# Mutating a minibinder against a DUF1311 protein

The target was the DUF1311 domain-containing protein from Synechococcus sp. HK01-R.

Target sequence: MRQLLIVGALALVPQPAAAQPARIQCPGATTPQMRYCAAKSWEQSDAQLRQKVGKRLMEQWHEATKALCSYAYAPYKDGTIYPQMVVGCDDRLNRALLKEFRRRASP

Starting binder sequence: DEERKKLRKAYALFKELLAMLDRMEKKLEAAADGDDDDDDDDIRDKLEAIKIMKRVIKKFIKIIEKLL

Here is the predicted structure of the unmutated complex.
């Protein structure tokens, strides 16, 4: 009878796994997964920047940052991970600019 | 050689972006001065965004110039 009272403690094992979204886990383990994760991160930073600077400036910013990131990663252009390296670079430049906007909004 | 061409392209694009920002800033400053518009806060928010962006772009231009 006393051992049956321990059953309640085992029911405390967390069961939130069913609440997790059915999405690719990032940062990913395979090349296709890593490309997907880099693209999704960039889409987030791009959308946030477009809210602050508008479409025209964002297009020119994207052209400029893509060119710079292509230069920075040019030694890796023949590698299989080059596309996600460039996208990752673009994402980091977007987030550097976003950081400056947040600093102004802080107080 | 090919890498240097990409760097010069990036330089030109950042310089063009800075020129666009300068032009937009002048237009907004003129709009703020010439009217009793009640949306002065909106114009100031746009000017602030432009100034932030210019500061970042000027830093990138300086970095590129050191590499050229």
């Amino acid at each position: 009878m006393r051992q049956l009272l321990i059953v309640g403690a085992l029911a405390l094992v967390p069961q939130p796994a069913a609440a997790q979204p059915a999405r690719i886990q990032c940062p990913g383990a395979t090349t296709p997964q890593m490309r997907y994760c880099a693209a999704k991160s960039w889409e987030q930073s791009d959308a946030q920047l477009r809210q602050k600077v508008g479409k025209r400036l964002m297009e020119q910013w994207h052209e400029a940052t893509k060119a710079l990131c292509s230069y920075a990663y040019a030694p890796y252009k023949d590698g299989t991970i080059y596309p996600q390296m460039v996208v990752g670079c673009d994402d980091r430049l977007n987030r550097a600019l976003l950081k400056e906007f947040r600093r102004r909004a802080s107080p | 050689d090919e890498e240097r061409k990409k760097l010069r392209k990036a330089y030109a694009l950042f310089k063009e972006l800075l020129a666009m920002l300068d032009r937009m800033e002048k237009k907004l400053e003129a709009a703020a001065d010439g009217d009793d518009d009640d949306d002065d806060d909106d114009i100031r928010d746009k000017l602030e965004a432009i100034k932030i962006m210019k500061r970042v772009i000027k830093k990138f231009i300086k970095i590129i110039e050191k590499l050229l």

All structures and effects described here are model predictions, and none has been tested in the laboratory.

## The middle of the binder's helices

The first mutant was L13I/M53T. On binder helix 1, L13 touched target E63 and A64 and made a backbone hydrogen bond to Q60. On helix 2, M53 lay against target V53, L57, W61 and L97. Were the binder to take on both mutations, the predicted result would be a large loss of binding. No reliable pose emerged. Both replacements branch close to the backbone, which suits helices less well, and threonine probably fell short of the hydrophobic patch.

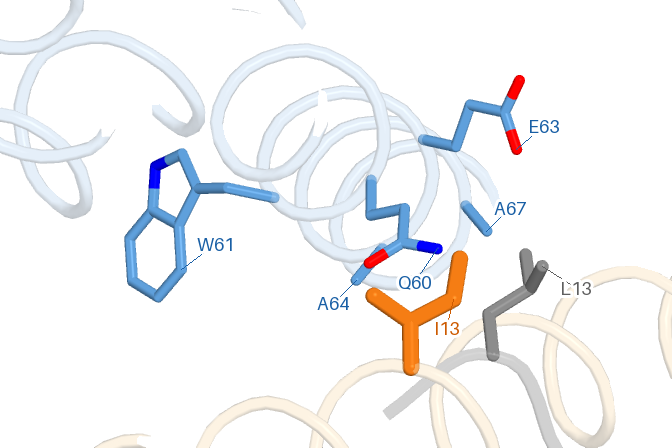
L13I near target Q60, E63 and A64, with the old side chain gray, the new one orange and target residues blue. In every panel, a dashed line is a polar contact in that particular model; some don't hold up in repeat predictions, and the text doesn't count them.

L7F/M20F, also made from the starting design, changed residues that rested on target Y71 and Q60, respectively. Owing to this pair, the modelled complex weakened sharply. Its arrangement was uncertain, so crowding by the two rigid rings was only a guess.

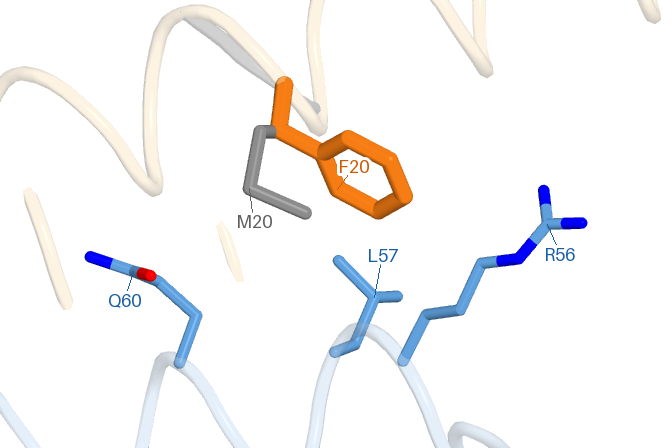
M20F, laid onto the earlier design's pose, near target R56, L57 and Q60.

L7Y/M53V revisited the leucine on target Y71 and the methionine beside target W61. Here is what it did: it greatly lowered predicted affinity. Again the binder could not be placed with confidence. Valine is hydrophobic but short, so it may have lacked methionine's reach.

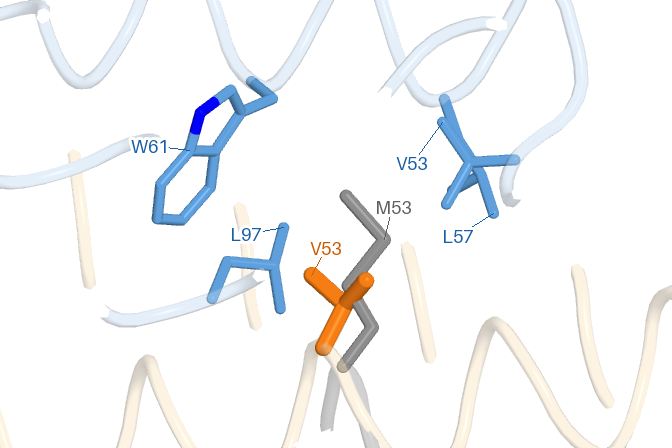
M53V near target V53, L57, W61 and L97.

In F14R/L21A, the original phenylalanine covered target A64, T65 and L68, and the leucine touched target L57. Scoring this mutant suggested much poorer binding. It had no dependable pose, plausibly because it put a charge on a largely nonpolar surface while shrinking another hydrophobic contact.

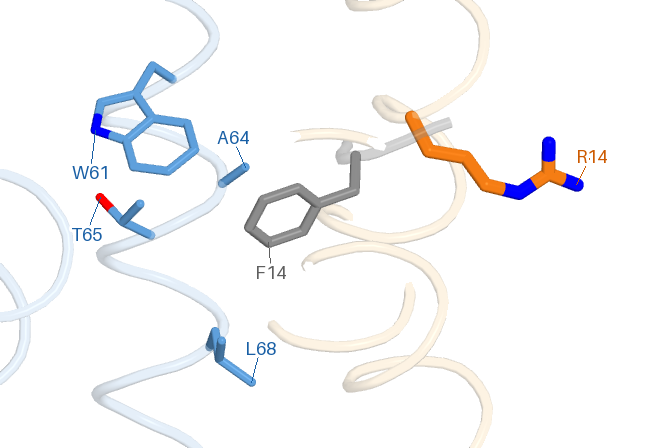
F14R near target W61, A64, T65 and L68.

## The edges and the patch around target W61

M24W/E48Y replaced a methionine on target L57 and a glutamate that formed a salt bridge with target R104. Adopting it would bring a steep predicted loss of binding. The tryptophan touched target R56 instead, while the tyrosine met target F101 and R104 and hydrogen-bonded to the R104 backbone. These contacts may not have repaid the lost charge pair and L57 packing. The starting design remained the best so far.

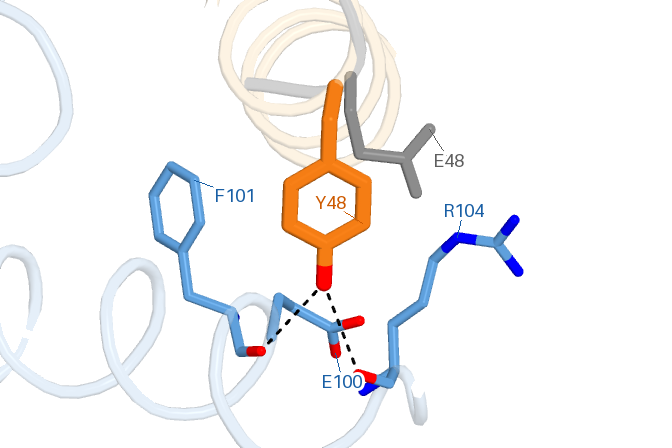
E48Y near target E100, F101 and R104.

E16G/F60I altered a glutamate lying on target Q60 and a phenylalanine against target W61 and L93. With these mutations, the modelled complex strengthened. G16 made no lasting target contact, I60 kept W61 but not L93, and binder L13 lost its hydrogen bond to Q60. Fewer contacts did not explain a gain, though smaller side chains may have let the helices settle more comfortably. Neither mutation could be credited alone, and both were carried forward in the best design so far.

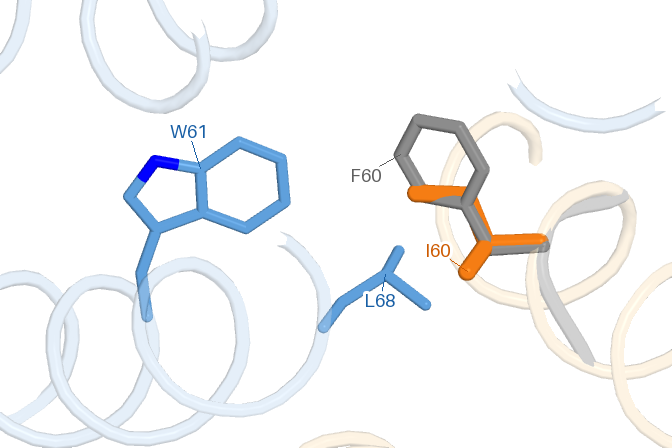
F60I near target W61 and L68, with the old binder laid onto the new pose.

On that background, L21E/M53R changed the leucine on target L57 and the methionine on target L57, W61 and L97. The pair lowered predicted affinity and was dropped. E21 still touched L57, while R53 met target V53, L97 and F101 and hydrogen-bonded to the K52 backbone. Binder L13 regained its bond to target Q60, but binder positions 53 and 57 both left W61. Charges probably suited this hydrophobic area poorly.

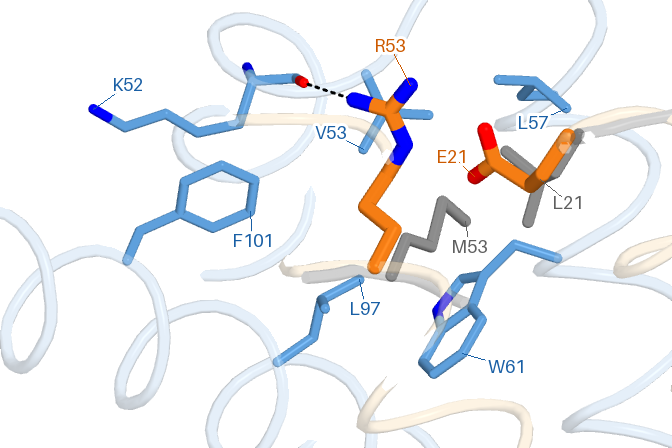
M53R and L21E near target K52, V53, L57, W61, L97 and F101.

L7K/I64A targeted the binder's contacts with target Y71 and L68, respectively. The calculation suggested far poorer binding. K7 still lay on Y71, but A64 no longer held a target contact. Despite added packing by binder E48 and M53, this end of the interface had probably lost useful hydrophobic cover.

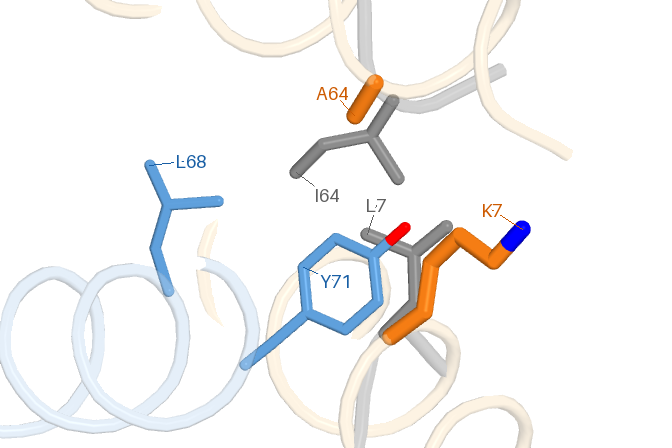
L7K and I64A near target L68 and Y71.

M53L/K66L paired the methionine on target L57, W61 and L97 with a lysine that had no stable target contact. Taking on both would mean a predicted loss of binding. L53 kept the same partners, and L66 stayed off the target. Binder V56 gained target W61, while binder M20 lost target R56. The contacts gave no clear explanation, although branched leucine may have fitted less easily than flexible methionine.

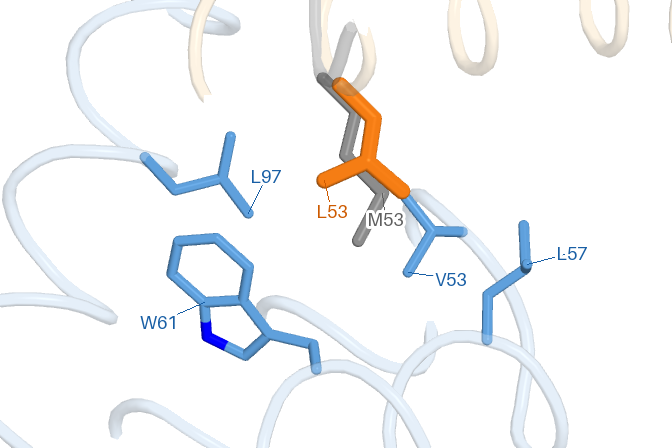
M53L near target V53, L57, W61 and L97.

## Binder helix 1 along target Y71 and A64

K6R/L21K changed a lysine that lay on target Y71, near the like charge of target K77, and the leucine on target L57. As a result, the modelled complex weakened greatly. R6 added target A74 but remained close to K77, and K21 lost steady contact altogether. Together with the alanine and glutamate mutants, this suggested that binder position 21 wanted a sizeable hydrophobic side chain.

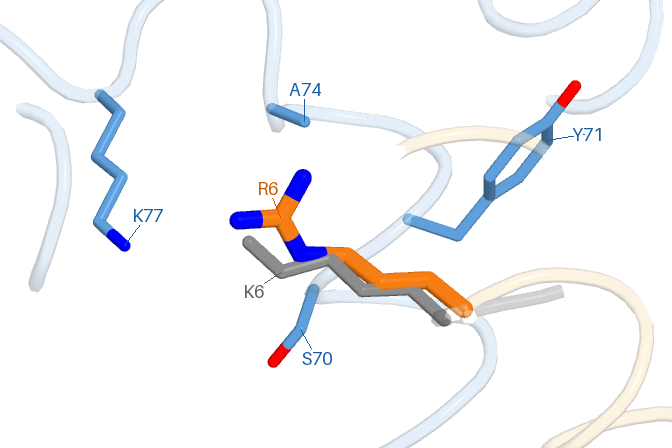
K6R near target S70, Y71, A74 and K77.

In E3Y/L13N, the glutamate had touched target Y71, and the leucine target E63 and A64. The effect was a large drop in predicted affinity. Y3 stayed on Y71 and binder M53 picked up target V53, but N13 retained only A64. A polar amide was probably a poor substitute for leucine's nonpolar surface.

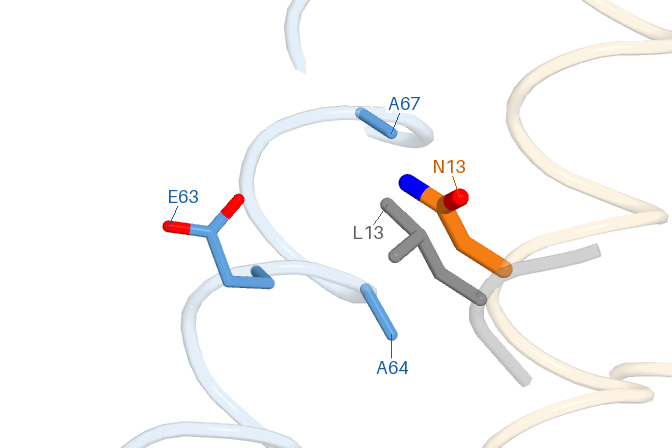
L13N near target E63, A64 and A67.

L13V/I52A shortened that same leucine and an isoleucine on target E100 and F101. Scoring pointed to much poorer binding. Both new residues kept their partners and binder R55 gained packing on target E100, but binder I60 lost target W61. Smaller side chains likely filled the interface less completely. E16G/F60I was still the best design so far.

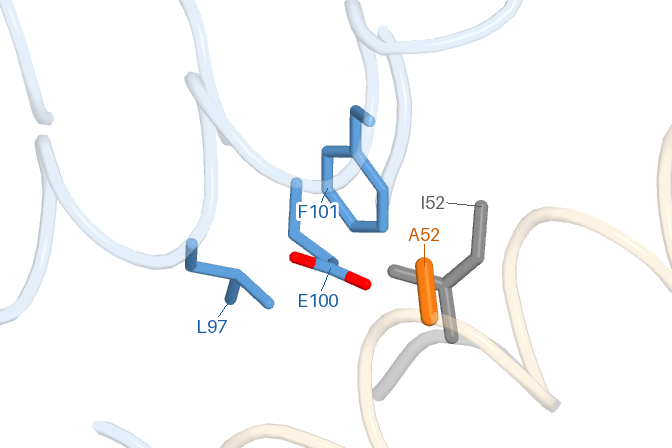
I52A near target L97, E100 and F101.

## Binder helix 2 from target F101 to L68

A49N/L67K replaced an alanine on target F101 and a leucine on target I6. Were the binder to adopt this pair, the predicted result would be improved binding. N49 still lay on F101, and K67 only grazed target Y71. Asparagine may have filled the edge of the site better, or lysine may have suited an exposed position, but the contacts did not settle it. Both mutations joined E16G/F60I in the best design so far.

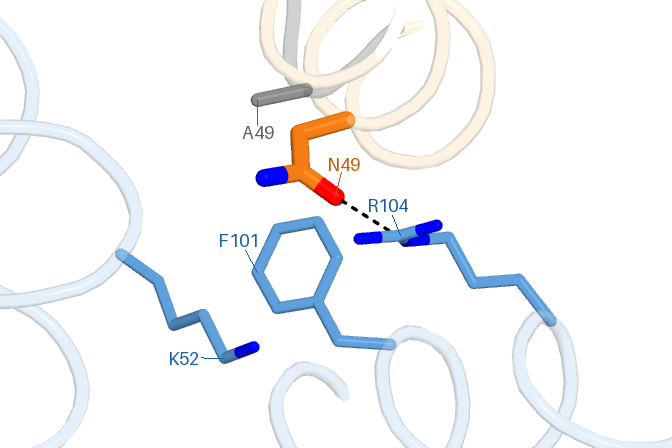
A49N near target K52, F101 and R104.

L13P/V56A altered the leucine on target E63 and A64 and a valine on target L97 and E100. Owing to these changes, the modelled complex weakened. P13 kept only A64, and A56 scarcely reached its partners. Binder N49 gained a hydrogen bond to the target K52 backbone and binder K59 a salt bridge to target E100, while helix 1 contacts shifted around target Y71. Those gains probably could not offset thinner packing and proline's tendency to distort a helix.

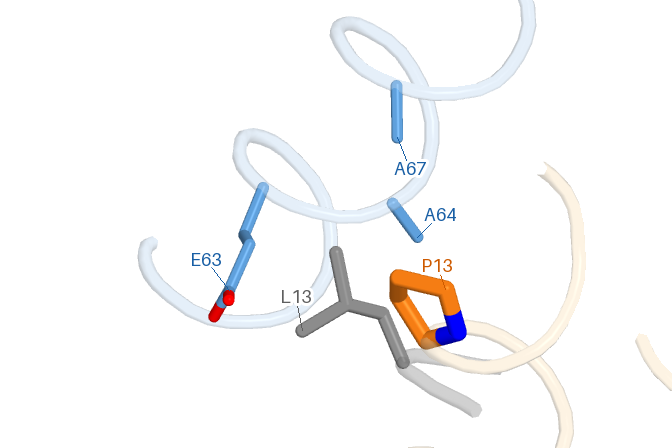
L13P near target E63, A64 and A67.

E3M/I52V changed the glutamate on target Y71 and the isoleucine on target E100, F101 and R104. It left predicted affinity about the same and was not kept. M3 extended to target A74 and P75, and V52 retained all of isoleucine's partners. A slight trim at position 52 seemed tolerable, unless the methionine masked its cost.

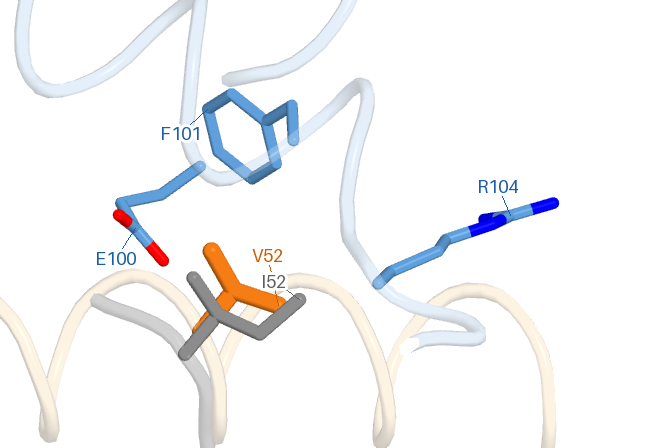
I52V near target E100, F101 and R104.

In E48Q/V56L, the glutamate had rested on target R104, and the valine on target L97 and E100. The calculation suggested essentially unchanged binding, so this pair was also left out. Q48 only brushed R104, L56 kept just L97, and binder I57 lost target W61. The charge at position 48 appeared dispensable on this background, where it was not forming a salt bridge.

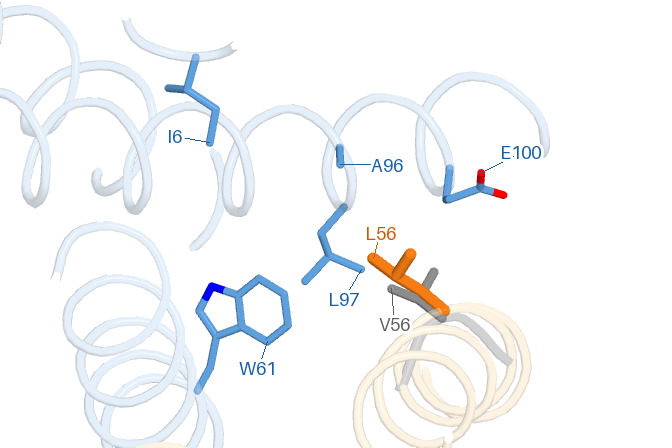
V56L near target W61, A96, L97 and E100.

M53Y/K67V replaced the methionine on target W61 and L97 and the lysine skimming target Y71. Accepting both would cause a large predicted loss of binding. Y53 added target V53 and L57, with a hydrogen bond to the L57 backbone, and binder E3 gained target A74. V67 remained marginal. The extra contacts did not explain the loss, but a rigid ring may have fitted poorly where methionine could flex.

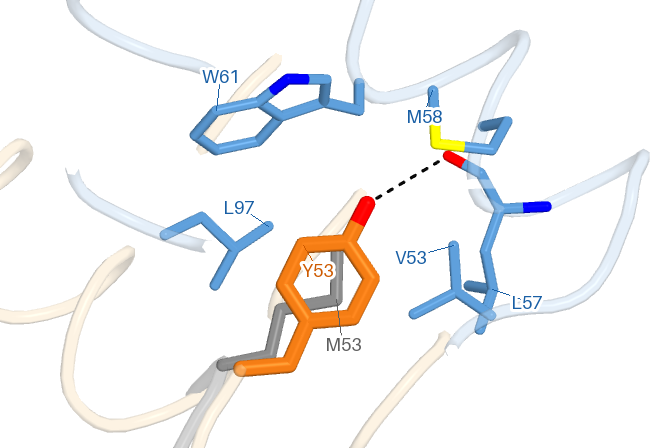
M53Y near target V53, L57, W61 and L97.

I64M/K67L changed the isoleucine on target L68 and, again, the lysine skimming target Y71. With this pair, the modelled complex held about as well as before, and neither mutation was kept. M64 preserved the L68 contact, while L67 hardly met Y71. Restoring leucine at little apparent cost hinted that A49N mattered more than L67K, though the accompanying I64M left that uncertain.

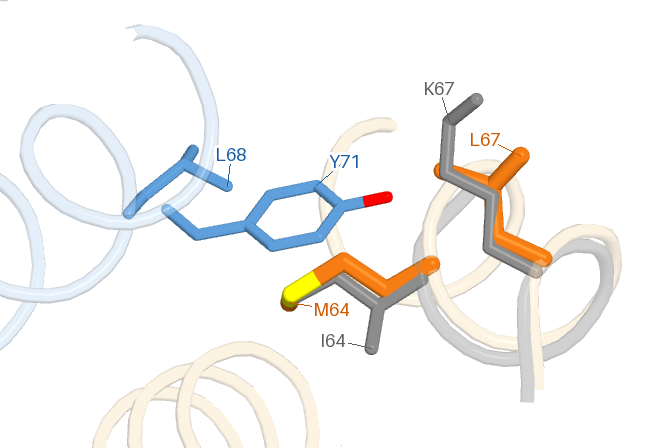
I64M and K67L near target L68 and Y71.

## The whole interface

The best design overall was E16G/A49N/F60I/L67K. Its interface was modelled with confidence, and it was predicted to bind far better than the starting design.

Final binder sequence: DEERKKLRKAYALFKGLLAMLDRMEKKLEAAADGDDDDDDDDIRDKLENIKIMKRVIKKIIKIIEKKL

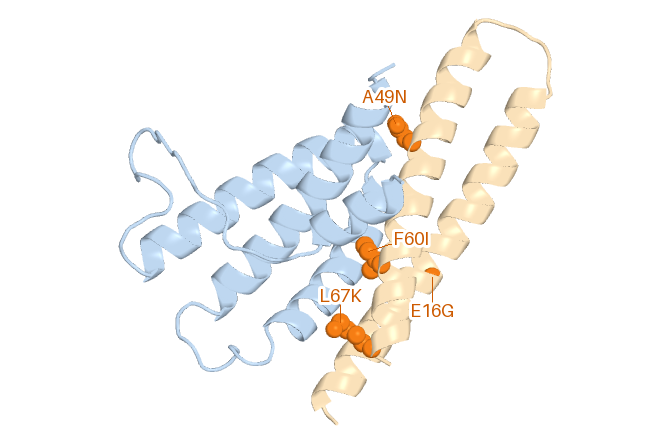
The final complex, with the target pale blue, the binder pale orange and the side chains that differ from the start as orange spheres.

The predictions favored a continuous hydrophobic face over target L57, W61, L68, L97 and F101. On binder helix 1, that meant leucine at positions 7, 13 and 21, with F14, L17, M20 and M24 retained. On helix 2, it meant flexible methionine at 53, isoleucine at 57 and 60, and medium-sized hydrophobic residues at 52, 56 and 64. The edges accommodated polar residues, including binder N49 on target F101 and binder D45 in a salt bridge with target R104.

Because mutations came in pairs, these preferences remained inferences. The predictions argued against charges at binder positions 7, 14, 21 and 53, alanine in the hydrophobic face, larger rings at 7, 20, 24 and 53, and any of the tested replacements for L13 or M53. They favored side chains that fitted the nonpolar surface, and extra contacts or hydrogen bonds alone were no guide to better predicted binding.